The target was a bacterial nitroreductase. Its binding site comprised a lysine-rich helical face, nearby strands and several loops, and the binder was a 91-residue minibinder.

Target sequence: MSDLSSRPNRGIARVLRERRTVHDFTTVEPPLDIIAEAVDLARWAPNHYRTEPWHFYLLDRHTGARVVELNADIVRQTKGDKVAAIKHKRWSAMPGWMVVSCARSDDEIRAREDYAACCCAVHNMALYLWDQGIGMKWTTGAVTRDRRFFKIIGMDHAKVYVVGMFWYGYPATIPTQHRKPVGEILSHVVSESSEG

Starting binder sequence: MAKKIKGYMVRVVIGLDEEGKPVASMKLSELDDDADPTKVLALYDVIFDKMPTPDSLKEFFKGSADGVEVHVDDEGSDDPVYEVILSKEVN

Folding the sequences together gives this model.
């Protein structure tokens, strides 16, 4: 059995190890055709019963600005003018905006599995974008649950909920990360031999 | 006559180095109304022995400004992120 520490760090393994949530982007907007390819690839996530519960909304600059204003209004009422101004400036500088929704289900197991499928789809997208030099940040702040947000995006609150709002762009900085050793999270369950 | 307060913001994103020690990426910008939100005055890293908290960050910046506010970024990030507001009295 090969020693895992000796395996090359290249190809998909490199993308998986090096992908980071990006918090700070340059002002350059990534090409829309690359973003559309990411969505094409996202939909190949595993999906129990093939419900395809996801929908992807690319926001143009004007729509993003409406979200910025809405969020600033919400933040102003809960955290005051100073914090609202900080958020307004930072969100106004984001180079790319996507919203992902999941179809609602009255069946609790279906809903959980549909959400998991959406998470897999989003992660597919994040891996592909990283391979293209594009970082992503997954946000789930209060604005994404506000009914006015649904109107801005054109979503029906009765039929869908928001999986996340995503910023994407070229990284200005990339955080460093560490994970505990794989041996702490990997167990080899062996059968007990009682027959012989 | 009236004291003038100049505002700065330090955006702190905390990662981990290869030994698992916290590494804070610090991005300094102006907080004035007319400030360009993309203009970075300074960008630097600080290595901490222990994971920073809002209180330890407030203490870390105490000598740099007359007032220090530490705000947690509540945007659902897997990295700890803080927005530190620095206030300085000027002539």
């Amino acid at each position: 059995m090969s020693d895992l520490s000796s395996r090359p760090n290249r190809g998909i393994a490199r993308v998986l190890r090096e992908r980071r949530t990006v918090h700070d982007f340059t002002t350059v907007e990534p090409p829309l055709d690359i973003i559309a390819e990411a969505v094409d690839l996202a939909r190949w996530a595993p999906n129990h019963y093939r419900t395809e519960p996801w929908h992807f909304y690319l926001l143009d600059r004007h729509t993003g600005a409406r979200v910025v204003e809405l969020n600033a209004d919400i933040v102003r009422q809960t955290k005051g003018d100073k914090v609202a101004a900080i958020k307004h400036k930072r969100w106004s500088a984001m180079p790319g905006w996507m919203v992902v929704s999941c179809a609602r289900s009255d069946d609790e197991i279906r809903a959980r599995e549909d959400y998991a499928a959406c998470c897999c789809a989003v992660h597919n997208m994040a891996l592909y974008l990283w391979d293209q030099g594009i970082g992503m940040k997954w946000t789930t702040g209060a604005v994404t649950r506000d009914r006015r947000f649904f109107k801005i995006i054109g979503m029906d609150h009765a039929k869908v909920y928001v999986v996340g709002m995503f910023w994407y762009g070229y990284p200005a900085t990339i955080p460093t990360q560490h994970r505990k050793p794989v041996g702490e999270i990997l167990s080899h369950v062996v059968s007990e031999s009682s027959e012989g | 006559m009236a004291k003038k307060i100049k505002g700065y913001m330090v955006r702190v994103v905390i990662g981990l180095d290869e030994e698992g020690k916290p590494v804070a990426s610090m991005k300094l910008s102006e907080l004035d109304d007319d400030a360009d939100p993309t203009k970075v005055l300074a960008l630097y890293d600080v290595i901490f022995d222990k994971m920073p908290t809002p209180d330890s960050l407030k203490e870390f910046f105490k000598g740099s400004a007359d007032g220090v506010e530490v705000h947690v970024d509540d945007e659902g990030s897997d990295d700890p992120v803080y927005e530190v507001i620095l206030s300085k009295e000027v002539n």

Each step mutated the incumbent, the best binder so far. All structures and outcomes were predicted rather than measured, and real binding may differ.

## Step 1: p.Asp74Glu and p.Glu75Gln

Binder Asp74 formed a salt bridge with target Lys79, while its loop neighbour Glu75 paired with target Lys87, Arg90 and Lys137 and hydrogen-bonded to Trp91. With p.Asp74Glu and p.Glu75Gln applied, binding was expected to weaken. The variant could not be placed reliably. Losing charge in such basic surroundings was a plausible cause, although neither mutation was tested alone.

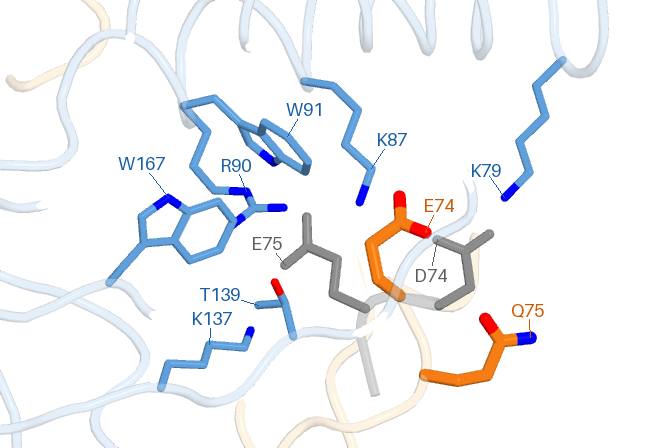
Mutations p.Asp74Glu and p.Glu75Gln are overlaid on the earlier pose, with old side chains gray, new ones orange and target residues, including Lys79, Lys87, Arg90 and Lys137, blue. These views use one predicted model apiece and draw its polar contacts as dashes; the discussion ignores those that don't recur across predictions.

## Step 2: p.Asp34Lys

Binder loop residue Asp34 had no persistent target contact. Compared with the incumbent, p.Asp34Lys was predicted to reduce affinity. Lysine found no steady partner either, so the contacts left the loss unexplained.

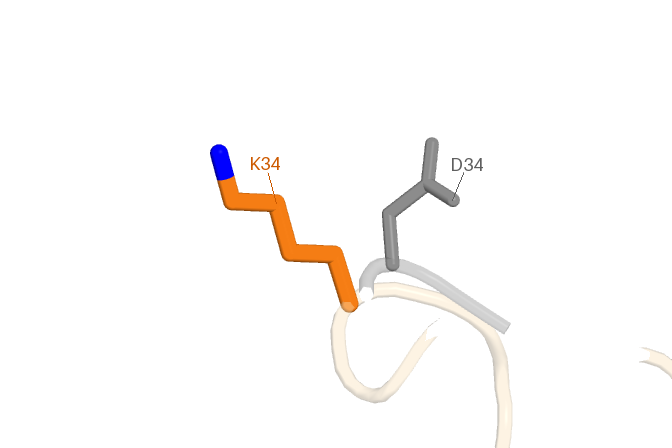
Mutation p.Asp34Lys is shown with no target residue nearby.

## Step 3: p.Ala35Gly

Binder Ala35 only grazed target Lys89. In predicted binding, p.Ala35Gly was about on par with the incumbent and was not retained. Glycine made no lasting contact, suggesting that the methyl group contributed little.

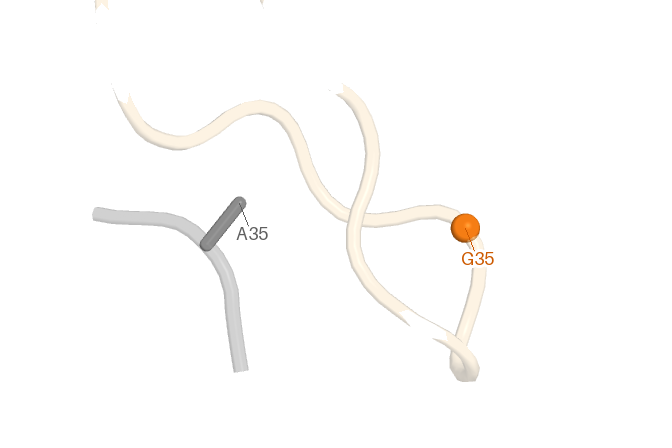
Mutation p.Ala35Gly is shown with the old binder overlaid on the new pose and no target residue nearby.

## Step 4: p.Val23Leu, p.Ser77Tyr and p.Glu83Gln

Binder Val23 brushed target Thr176, Ser77 hydrogen-bonded to target His23, and Glu83 paired with target Arg90. Given p.Val23Leu, p.Ser77Tyr and p.Glu83Gln, the binder was expected to bind far less strongly. No dependable pose emerged. Added bulk or lost charge may have been responsible, but their effects could not be separated.

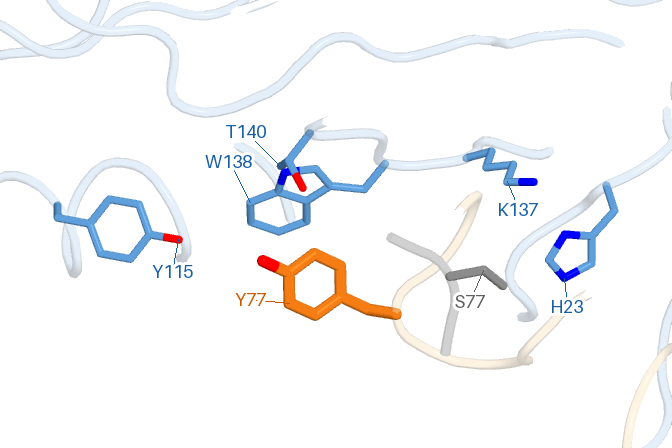
Mutation p.Ser77Tyr is overlaid on the earlier pose near target His23, Tyr115, Lys137 and Trp138.

## Step 5: p.Ile14Trp, p.Gly15Thr and p.Glu69Trp

Binder Ile14 and Gly15 lightly touched the target loop around Gln177, and binder Glu69 formed a salt bridge with target Lys82. The sequence containing p.Ile14Trp, p.Gly15Thr and p.Glu69Trp was modelled to bind far more loosely. Its placement was uncertain. Possible causes included the lost charge and crowding beside binder Leu16, whose backbone bonded to target Thr176 and Gln177.

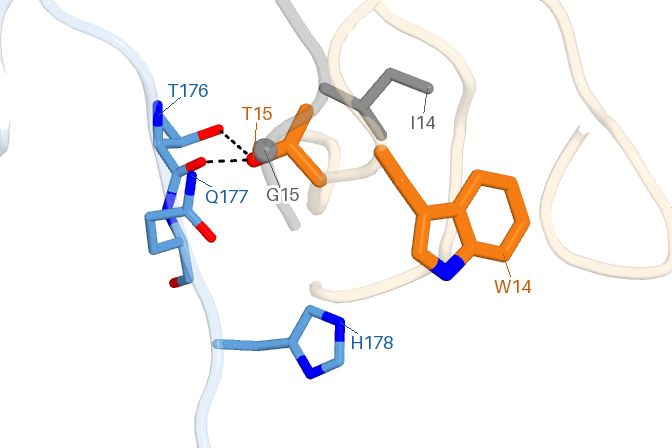
Mutations p.Ile14Trp and p.Gly15Thr are shown with target Thr176, Gln177 and His178.

## Step 6: p.Ala35Gly, p.Asp36Tyr and p.Glu83Asp

Binder Ala35 grazed target Lys89, Asp36 lacked a steady partner, and Glu83 paired with target Arg90. With p.Ala35Gly, p.Asp36Tyr and p.Glu83Asp applied, binding was expected to strengthen, and all three were carried forward. Binder Tyr36 lay against target Ala85 and His88, Gly35 skimmed the same helix, and Asp83 kept the salt bridge. Binder Pro37 also gained contact with target Ile86 and a backbone hydrogen bond to target Lys89. Closer packing along the helix offered an explanation, although this step isolated no single mutation.

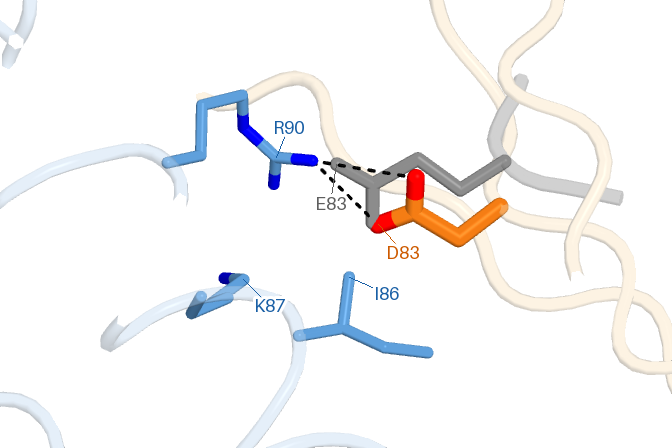
Mutation p.Glu83Asp is shown with target Ile86, Lys87 and Arg90.

## Step 7: p.Gly7Tyr

Gly7, in the binder's first strand, made no persistent target contact. Relative to the incumbent, p.Gly7Tyr was predicted to enhance affinity and was kept. The tyrosine rested against target Lys82, and binder Leu31 regained contact with target Ile86. The ring probably supplied a surface for the lysine's long aliphatic stem.

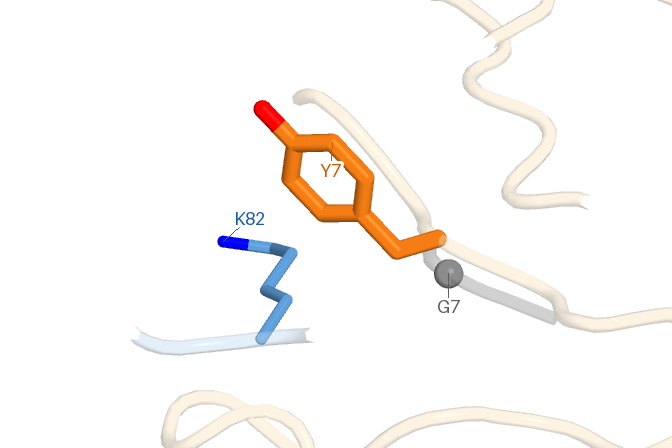
Mutation p.Gly7Tyr is shown with target Lys82.

## Step 8: p.Val81Glu

Val81, in the binder's fifth strand, only brushed target His23. In predicted binding, p.Val81Glu was superior to the incumbent and was adopted. Glutamate packed against His23 and formed a salt bridge with target Lys137, which gave up its bridges to binder Asp73 and Glu75 but gained contact with binder Ser77. An acid anchored on a strand may have been a better-placed partner for this lysine.

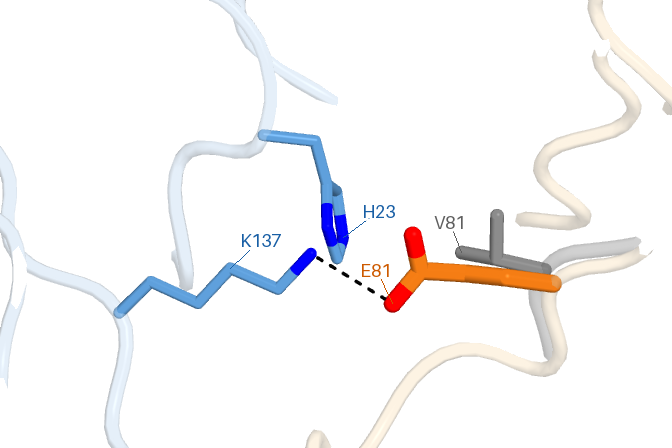
Mutation p.Val81Glu is shown with target His23 and Lys137.

## Step 9: p.Arg11Ser

Arg11, in the binder's first strand, formed a salt bridge with target Asp24 and lay against target Arg90, despite the like charges of that residue and target Lys137. Given p.Arg11Ser, the binder was expected to bind far less strongly. No reliable pose was obtained. Serine presumably lacked both the reach and the charge to engage Asp24.

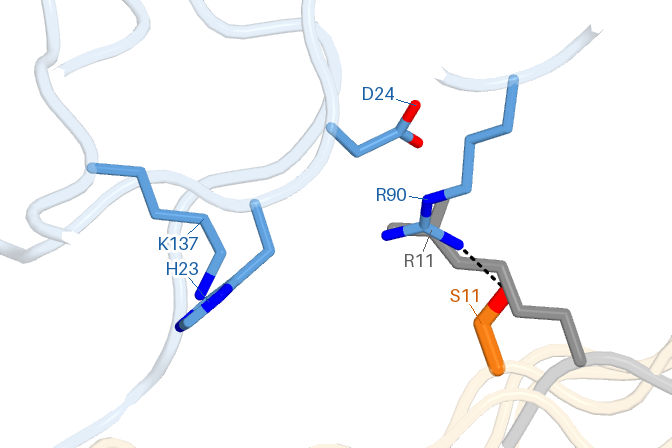
Mutation p.Arg11Ser is shown with target His23, Asp24, Arg90 and Lys137.

## Step 10: p.Arg11Gln

Mutation p.Arg11Gln replaced the same partner of target Asp24 with a neutral amide. The resulting sequence was modelled to bind far more loosely. Glutamine made only marginal contact with target Asp24 and Arg90, suggesting that polarity could not substitute for the salt bridge.

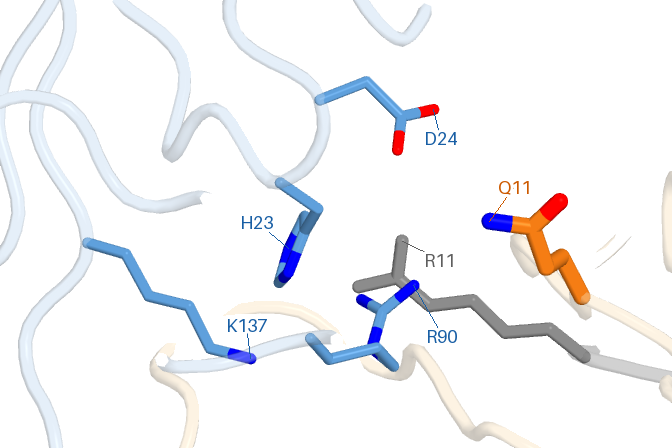
Mutation p.Arg11Gln is shown with target His23, Asp24, Arg90 and Lys137.

## Step 11: p.Asp73Tyr

Binder loop residue Asp73 formed salt bridges with target Lys87 and Arg90. With p.Asp73Tyr applied, binding was expected to weaken greatly. Tyrosine packed against both and hydrogen-bonded to target Trp91, while binder Glu18 lost its backbone bond to target His178. The new contacts apparently could not compensate for the lost charge pairing.

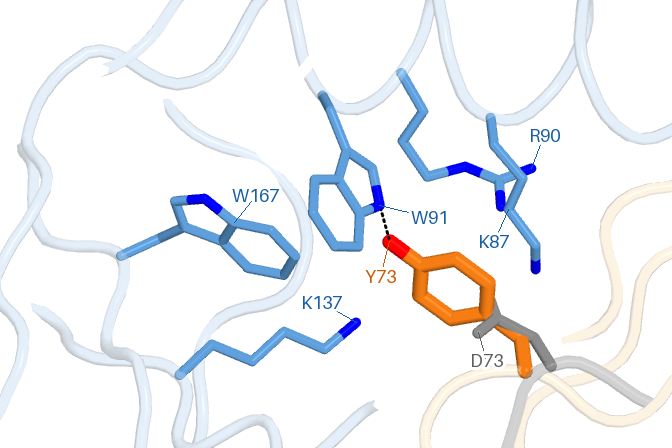
Mutation p.Asp73Tyr is shown with target Lys87, Arg90 and Trp91.

## Step 12: p.Arg11Met

Mutation p.Arg11Met put a long, nonpolar side chain where arginine had engaged target Asp24 and Arg90. Compared with the incumbent, it was predicted to reduce affinity sharply. The complex could not be modelled with confidence. Alongside serine and glutamine, this implied that arginine's charge and reach outweighed any repulsion nearby.

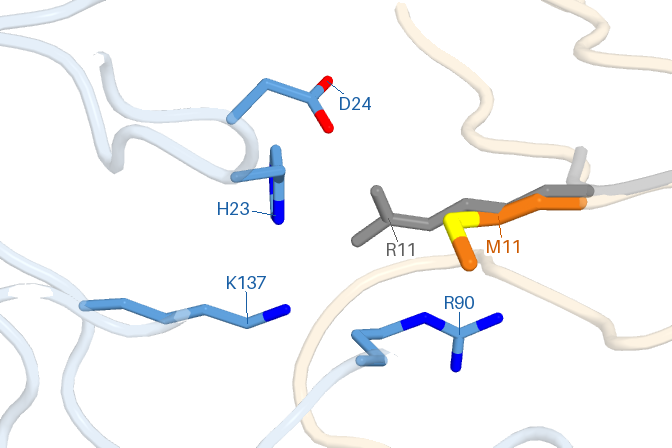
Mutation p.Arg11Met is overlaid on the earlier pose near target His23, Asp24, Arg90 and Lys137.

## Step 13: p.Pro37Tyr and p.Asp73Tyr

Binder Pro37 rested on target Ile86 and Lys89, while binder Asp73 paired with target Lys87 and Arg90. In predicted binding, p.Pro37Tyr with p.Asp73Tyr was far inferior to the incumbent. Tyr37 kept proline's contacts and added a hydrogen bond to the target Arg90 backbone, and Tyr73 again traded salt bridges for packing. Backbone bonds from binder Leu16 to target Thr176 and binder Glu75 to target Thr140 disappeared. Judging by step 11, p.Asp73Tyr could have sufficed for the loss.

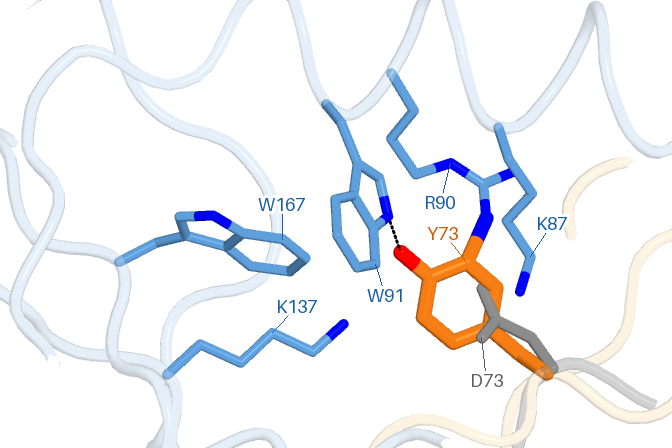
Mutation p.Asp73Tyr is shown in the double mutant with target Lys87, Arg90 and Trp91.

## Step 14: p.Pro37Asp

Mutation p.Pro37Asp replaced the proline lying against target Ile86 and Lys89. So altered, the binder was expected to bind less strongly. Aspartate kept the packing and backbone bond with Lys89 but lost Ile86, probably because a carboxylate suited that hydrophobic side chain poorly.

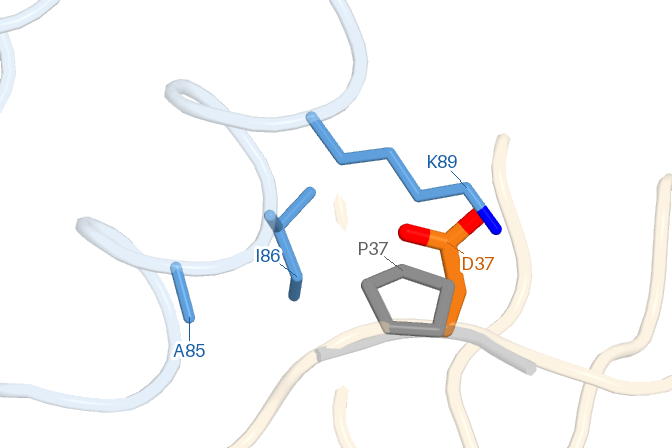
Mutation p.Pro37Asp is shown with target Ala85, Ile86 and Lys89.

## Step 15: p.Tyr36Gln

Binder Tyr36 lay against target Ala85 and His88. The sequence containing p.Tyr36Gln was modelled to bind more loosely. Glutamine merely grazed target Ala85 and Lys89, supporting the inference that the aromatic ring had contributed in step 6.

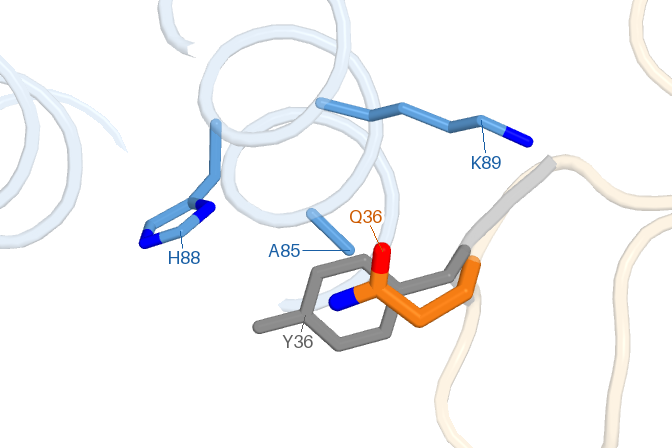
Mutation p.Tyr36Gln is shown with target Ala85, His88 and Lys89.

## Step 16: p.Met9Asn and p.Asp78Glu

Binder Met9 packed against target Ile86, and binder Asp78 hydrogen-bonded to target Thr21. With p.Met9Asn and p.Asp78Glu applied, binding was expected to strengthen, and both were retained. Asn9 still touched Ile86, while Glu78 kept the hydrogen bond, packed against Thr21 and formed a salt bridge with target Arg19. The longer acid's reach was a plausible cause, although neither mutation was tested alone.

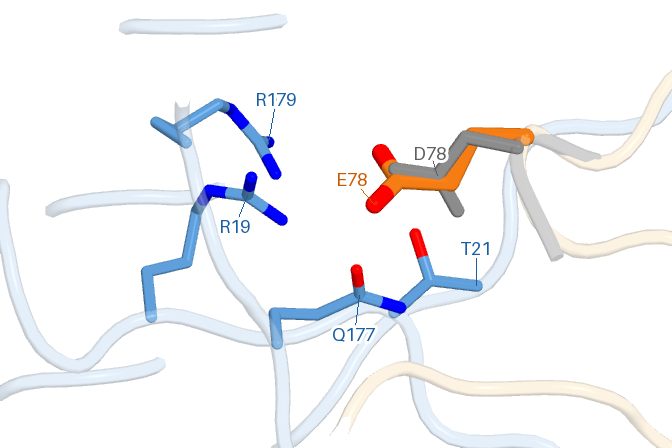
Mutation p.Asp78Glu is shown with target Arg19, Thr21, Gln177 and Arg179.

## The resulting design

The best design came from step 16 and carried p.Gly7Tyr, p.Met9Asn, p.Ala35Gly, p.Asp36Tyr, p.Asp78Glu, p.Val81Glu and p.Glu83Asp. It was predicted to bind far better than the start, with a confidently modelled interface.

Final binder sequence: MAKKIKYYNVRVVIGLDEEGKPVASMKLSELDDDGYPTKVLALYDVIFDKMPTPDSLKEFFKGSADGVEVHVDDEGSEDPEYDVILSKEVN

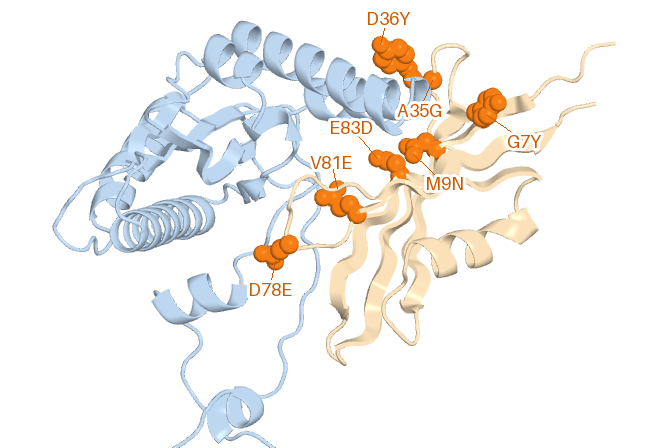
The final complex is shown with the target pale blue, the binder pale orange and side chains differing from the start as orange spheres.

The predictions favored acidic binder residues facing the target's basic ones: Asp73 against Lys87 and Arg90, Asp74 against Lys79, Glu75 against Lys87, Glu78 against Arg19, Glu81 against Lys137 and Asp83 against Arg90. Single mutations supported positions 73 and 81, whereas the others changed only in combination. Opposite target Asp24, arginine was strongly preferred at binder position 11.

Along the target helix, the models favored aromatic rings at binder positions 7 and 36, and a residue such as proline at 37 that could cover target Ile86. Backbone bonds from binder Leu16 and Glu18 held the target loop from Thr176 to His178. The predictions argued against neutral replacements for binder Arg11, tyrosine in place of Asp73, exchanging the rings at 36 or 37 for polar chains and, less certainly, added bulk beside Leu16.